The target was a bacterial peptide-methionine (S)-S-oxide reductase, from an enzyme family that repairs oxidized methionine.

Target sequence: MTDNVSKFISILLLFQSTPLWADSAVMAAGDMWRAEIIYEAVPGVTRVEPGYVTPELKGNPDAEKRALRRQAVRIEYDPALVGYGDLLNIFWQLVDGNDGGGQYCNRGQAFAPALLPRDDFQWHLADISLTRWQALHGRASRVSLWPDSKFTPAPEMDNWAQRHPWRFGFYARRCGGWPLVLSPEL

The site ran along the target helix from Phe121 to His137, taking in the loop after it and a patch around Tyr84. The binder was a 63-residue, three-helix miniprotein.

Starting binder: MEEKLKRLPDADRKEFFDLYYKIKKKFIKEFDEADSDEGRKEAASEYLQAAAILFDELEERFR

This is the structural model for those sequences.
Amino acid sequence: MTDNVSKFISILLLFQSTPLWADSAVMAAGDMWRAEIIYEAVPGVTRVEPGYVTPELKGNPDAEKRALRRQAVRIEYDPALVGYGDLLNIFWQLVDGNDGGGQYCNRGQAFAPALLPRDDFQWHLADISLTRWQALHGRASRVSLWPDSKFTPAPEMDNWAQRHPWRFGFYARRCGGWPLVLSPEL
Amino acid sequence: MEEKLKRLPDADRKEFFDLYYKIKKKFIKEFDEADSDEGRKEAASEYLQAAAILFDELEERFR
Repeated sequence: MTDNVSKFISILLLFQSTPLWADSAVMAAGDMWRAEIIYEAVPGVTRVEPGYVTPELKGNPDAEKRALRRQAVRIEYDPALVGYGDLLNIFWQLVDGNDGGGQYCNRGQAFAPALLPRDDFQWHLADISLTRWQALHGRASRVSLWPDSKFTPAPEMDNWAQRHPWRFGFYARRCGGWPLVLSPEL
Repeated sequence: MEEKLKRLPDADRKEFFDLYYKIKKKFIKEFDEADSDEGRKEAASEYLQAAAILFDELEERFR
């Protein structure tokens, strides 16, 4: 009896630990402030961490990788309540897919949008979402798809918009890009 | 959809993505070869229809 329970628990833990990286997502949606607030409001999202992402470029010095870094969020979620595909739908509502030089008032490469799958399954879904966007808009998107990237948390930026409501309110009112009411079923 | 993809046997999930990739390759080829906006719209419409059929087939397996 005890061995059967232990095997059952081990099977559940193995299943959960194998796609550990599939239970989190990383999105470079132009900035970490909007993305943090919006994704935190999604039912099934349990944690949103602001940070930076750098590409994994074979053979490149670390200084060049750091120069390509972008603002991003890491999203932890309950896959029974919300899927990576739903998080991608929200991504495309946050992001102007025609704009690779920043997003809205935030200009420059640090604010450029990117799809940042954490495993092969996420890569397929991200690729599908990008292809769908291009079909719907009749043009190539300026959003990058990086199959490999490193996320580095920036805890000093956590809850920035909540700690600076006047500055954020002014930005949201002036710059656009503050989204519609979002849900995973958009 | 994605929960259903994860529950497929490995061979069936591979077949799903192989079919999707064929649809995407056809779209990209026809889109790049089009010489008018109308041709690009036709390629896009065919992609959207074919992808929707494939995704609907997946959904029906789990009804």

All structures and binding outcomes here were computed, and none was measured. Each candidate was made by swapping binder residues in the best design so far.

The first candidate combined L5H, K6E and K24I. Leu5 and Lys6 had rested against target Phe121, while Lys24 touched target Thr131 and formed a salt bridge with Asp127. The change was predicted to hurt binding badly. No reliable bound arrangement emerged. Losing the bridge or putting polar groups beside an aromatic ring could each have contributed.

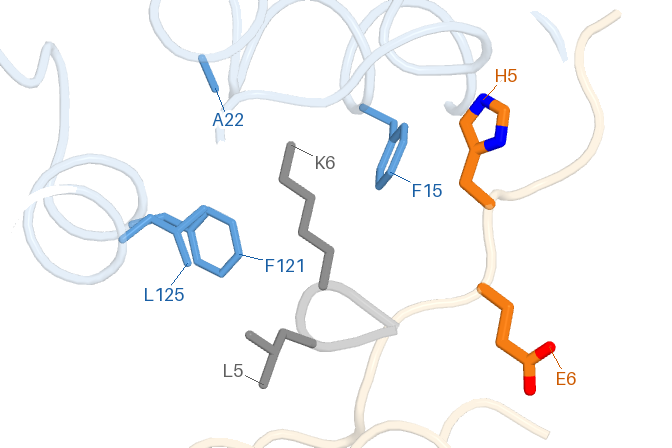
L5H and K6E overlaid on the earlier pose near target Phe121 and Leu125, with old side chains gray, new ones orange and target residues blue. In every panel, a dashed line is a polar contact in that particular model; the text follows the consensus of the predictions, so the two can differ.

K22Q replaced a helix 2 lysine that had no steady contact with the target. Of the two designs, the best so far was the better predicted binder. Gln22 made no lasting contact either, so the interface did not explain the loss.

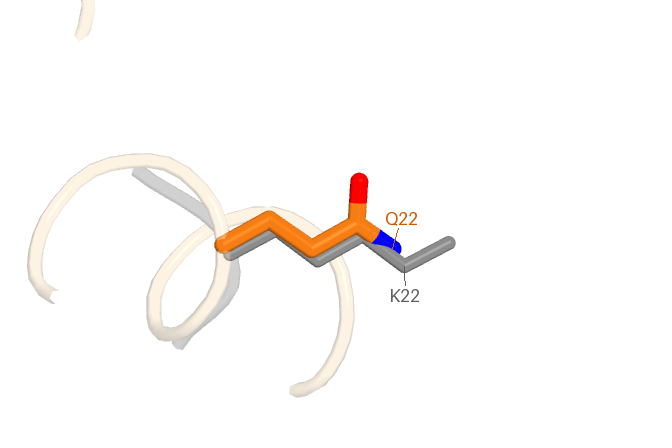
K22Q, with no target residue close enough to draw.

R40G removed a helix 3 arginine, also without a steady partner. This variant was dropped, with far weaker predicted binding. It could not be placed reliably, and no lost side-chain contact accounted for that.

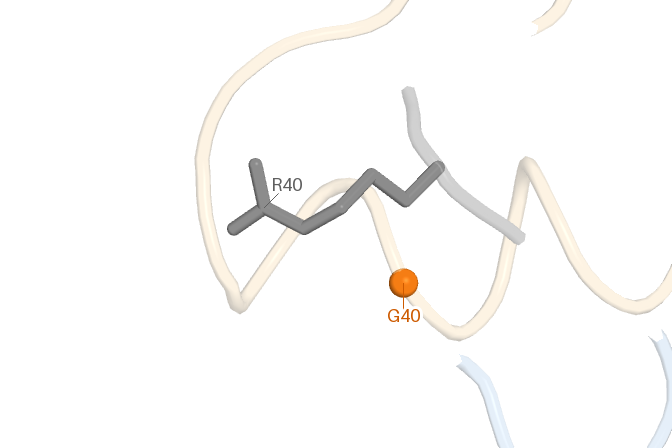
R40G overlaid on the earlier pose, with no target residue nearby.

E2Q altered a helix 1 glutamate that lay against target Gly83, Tyr84, Phe121 and Leu125 and hydrogen-bonded to the backbone of Tyr84 and Gly85. Carrying it, the binder was expected to attach far less firmly. Its position on the target became uncertain. Glutamine is similar in size but neutral, so the backbone NH groups there probably favored a charged acceptor.

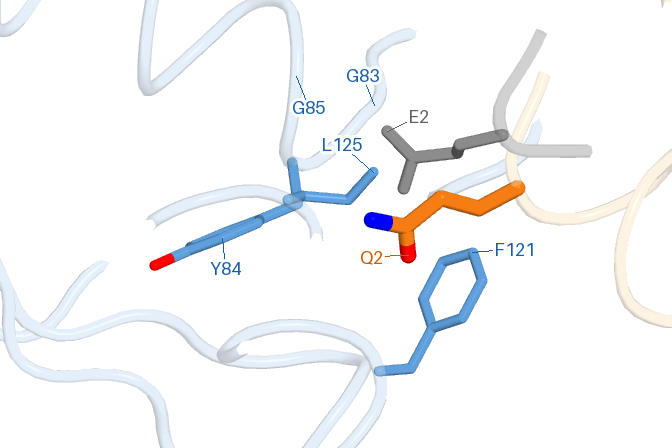
E2Q overlaid on the earlier pose beside target Gly83, Tyr84, Gly85 and Phe121.

The next candidate brought together K4F, R40G and K41M, at positions without steady target contacts. The combination helped predicted binding and became the best design so far. The new residues made no steady contacts themselves, although binder Tyr21 now met target Trp123. The cause was unclear, but the effect of R40G evidently depended on its neighbors in the design.

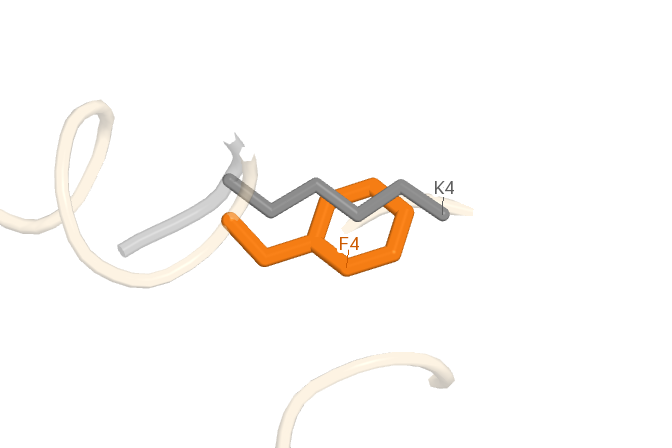
K4F, with no target residue close enough to draw.

Y20H and F31L came together in helix 2, where Tyr20 had touched target Ile128 and Phe31 had touched Gly138. The variant was the better predicted binder, and both swaps were carried forward. His20 reached target Ile128 and Thr131, and Leu31 met Arg139. Binder Arg13 and Phe17 gained contact with target Phe121, and Lys24 nestled against Asp127, while Tyr21 let go of Trp123 and His124. Smaller side chains may have let the helix settle differently, though neither swap could be credited alone.

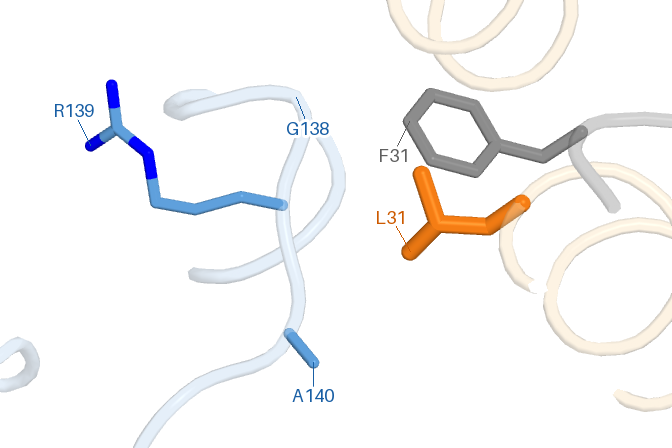
F31L beside target Gly138, Arg139 and Ala140.

F17W enlarged a ring that sat against target Phe121 and His124. It brought no clear predicted gain or loss, so Phe17 stayed. Trp17 kept both partners and added target Ile128, suggesting that there was room for a larger ring but little reward.

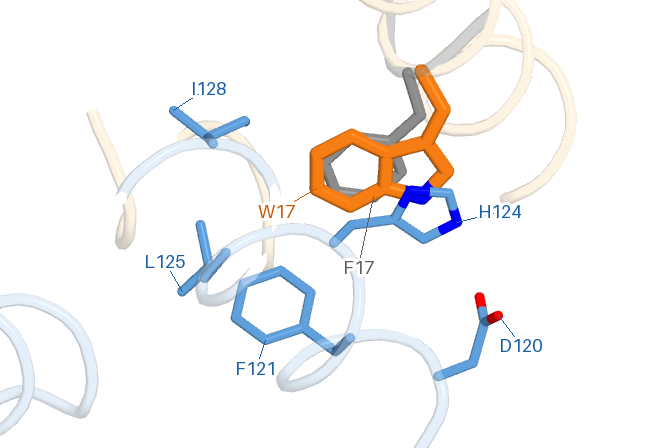
F17W among target Phe121, His124, Leu125 and Ile128.

K6I replaced the lysine lying against target Phe121. The binder was expected to attach about as firmly, and the swap was not kept. Ile6 touched the same ring, presumably supplying the nonpolar surface that lysine's carbon chain had offered.

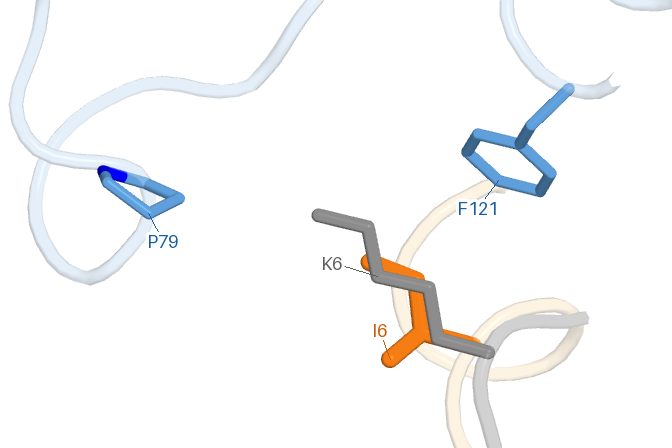
K6I near target Pro79 and Phe121.

F17L and K24R changed the ring against target Phe121 and His124 and the lysine against Asp127 and Thr131. The pair hurt predicted binding severely. No dependable complex was found. Leucine lacks a flat aromatic face, and arginine presents its charge with a different shape and reach, so either might have spoiled the fit.

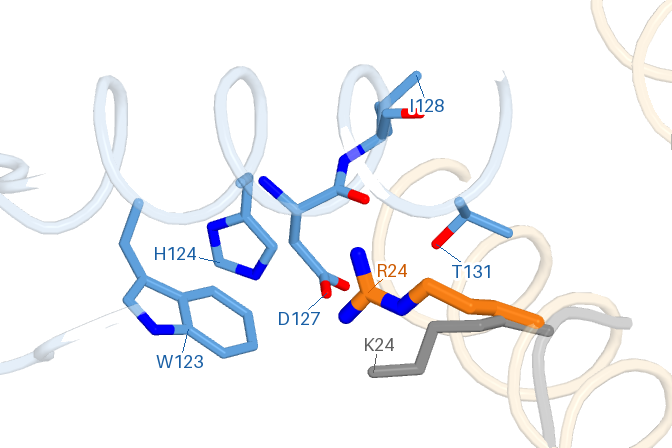
K24R overlaid on the earlier pose near target Asp127, Ile128 and Thr131.

L31W put a large ring where leucine had touched target Arg139. The best design so far remained much the stronger predicted binder. The variant had no settled placement. Since phenylalanine and leucine had both been accommodated, tryptophan was probably too bulky beside this loop.

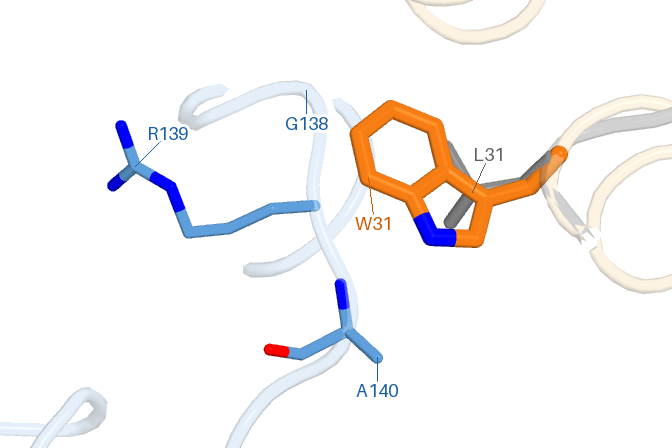
L31W overlaid on the earlier pose beside target Gly138, Arg139 and Ala140.

Another candidate combined E2Q, K24I and G40P. Glu2 had bonded to the backbone of target Tyr84 and Gly85, Lys24 had paired with Asp127, and Gly40 had only grazed Gly138. It was dropped, with far poorer modelled binding. Its docking was unresolved. E2Q had already been damaging alone, and losing the salt bridge and placing proline in a helix may have added to the harm.

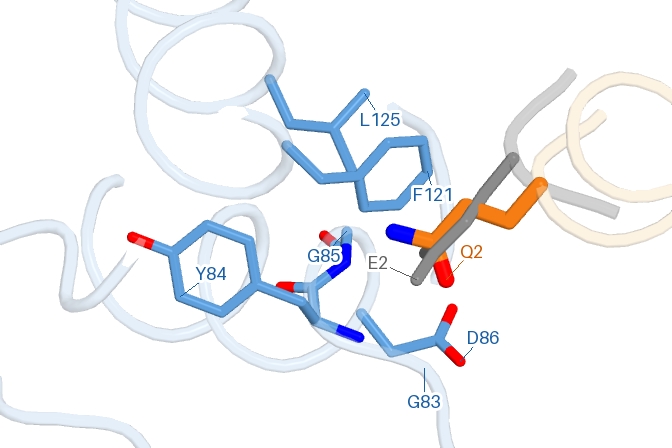
E2Q overlaid on the earlier pose near target Tyr84, Gly85, Asp86 and Phe121.

M1F, Y47F and L48F replaced residues that touched target Ile128 (Met1), Thr131 and Ala135 (Tyr47), and Ala135 (Leu48). With these, the binder was expected to hold far less firmly. Phe1 had no steady partner, Phe47 kept the tyrosine's contacts, Phe48 added target Leu136, and binder Leu31 gained Gly138. Losing the Met1 contact or the tyrosine hydroxyl may have mattered, but the contacts did not readily explain so large a fall.

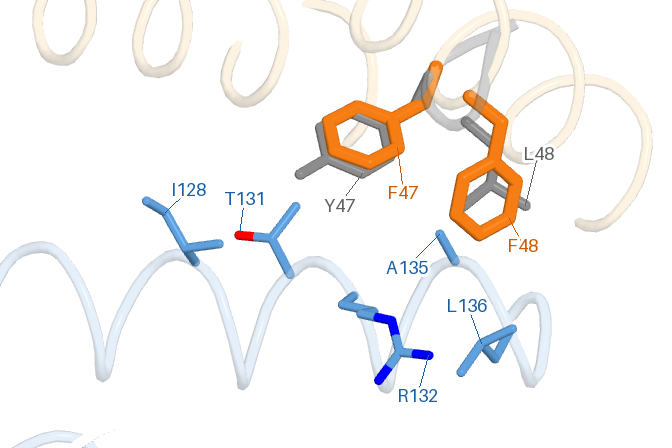
L48F and Y47F near target Thr131, Arg132, Ala135 and Leu136.

H20L, K24L and L31Y were tried together. His20 had touched target Ile128 and Thr131, Lys24 had bridged to Asp127, and Leu31 had met Arg139. The change sharply weakened predicted binding. No trustworthy arrangement remained. Removing the ring at 20, removing the charge at 24 and adding bulk at 31 were all plausible causes.

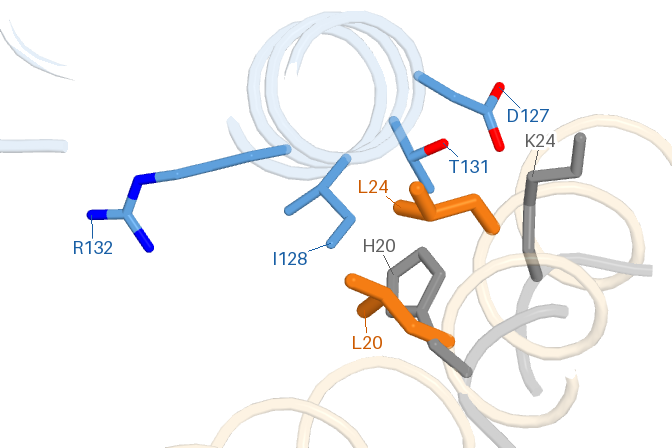
K24L and H20L overlaid on the earlier pose near target Asp127, Ile128 and Thr131.

A44G removed a helix 3 methyl group that pressed on target Ala135. The variant was the better predicted binder and became the best design so far. Gly44 only brushed Ala135, but binder Met41 now reached target Leu136 and His137, and Leu31 reached Gly138. Glycine usually costs helix stability, but here it may have let the two helices draw closer.

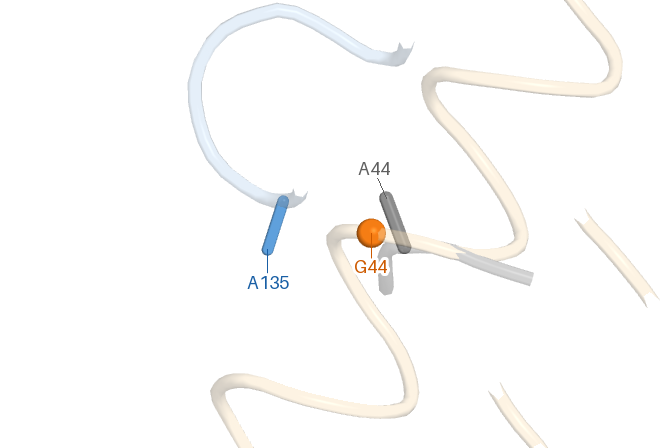
A44G beside target Ala135.

F27P and G44V replaced a ring covering target Thr131, Gln134 and Ala135 and the glycine facing Ala135. The candidate was dropped, with much worse predicted binding. It found no convincing position. Proline probably disturbed helix 2 while removing a broad contact, and valine may have crowded Ala135, but the effects were not separated.

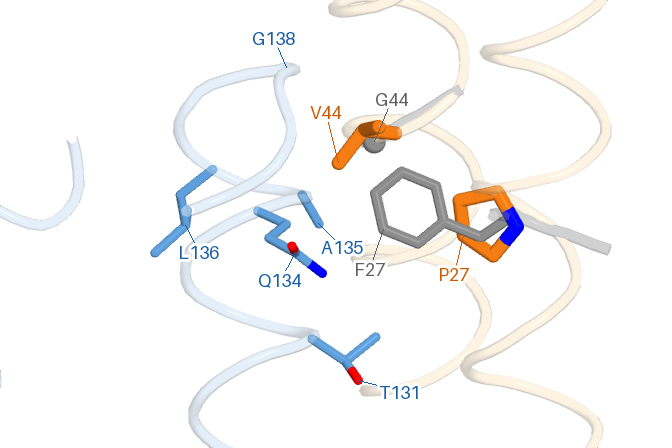
F27P and G44V overlaid on the earlier pose near target Thr131, Gln134 and Ala135.

H20V replaced the histidine resting on target Ile128. Carrying it, the binder was expected to attach far more weakly. The bound arrangement again became uncertain. Tyrosine and histidine had both been accommodated, so short, branched valine may have lacked their reach and flat face.

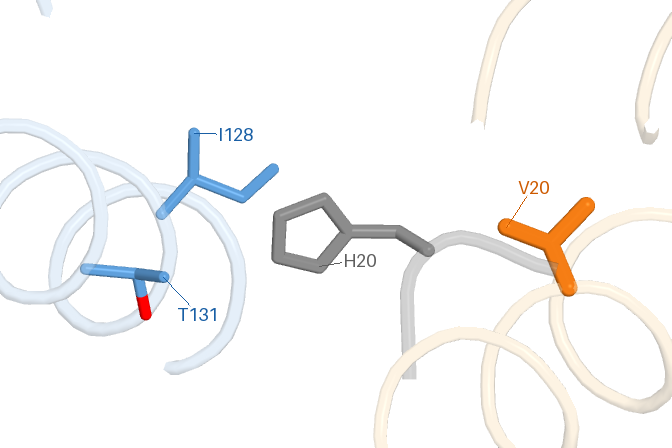
H20V overlaid on the earlier pose near target Ile128 and Thr131.

The best design overall carried K4F, Y20H, F31L, R40G, K41M and A44G. It was predicted to bind far better than the start, with a confidently modelled interface.

Final binder: MEEFLKRLPDADRKEFFDLHYKIKKKFIKELDEADSDEGGMEAGSEYLQAAAILFDELEERFR

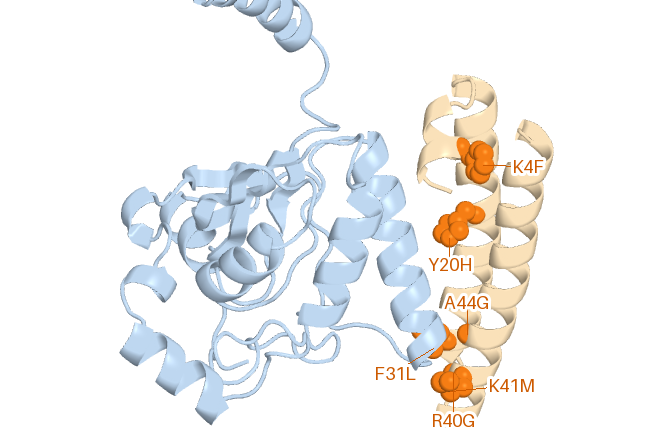
The final complex, with the target pale blue, the binder pale orange and side chains that differ from the start as orange spheres.

The predictions favored a binder with nonpolar contacts along the target helix and well-placed charges. Glutamate at binder position 2 suited the backbone of target Tyr84 and Gly85. Lysine at 24 paired with target Asp127, though it was never swapped alone. Target Phe121 was covered by binder Leu5, Arg13, lysine or isoleucine at 6, and an aromatic residue at 17. A ring at 20 suited target Ile128.

Farther along, binder Phe27, Tyr47 and Leu48 surrounded target Ala135, with glycine favored at 44, while Leu31 and Met41 covered the target from Leu136 to Arg139. The predictions argued against neutralizing Glu2, valine at 20 and tryptophan at 31, and less directly against helix prolines and nonpolar residues at 24. Added contacts did not guarantee better predicted binding, and even swaps away from the interface could weaken it.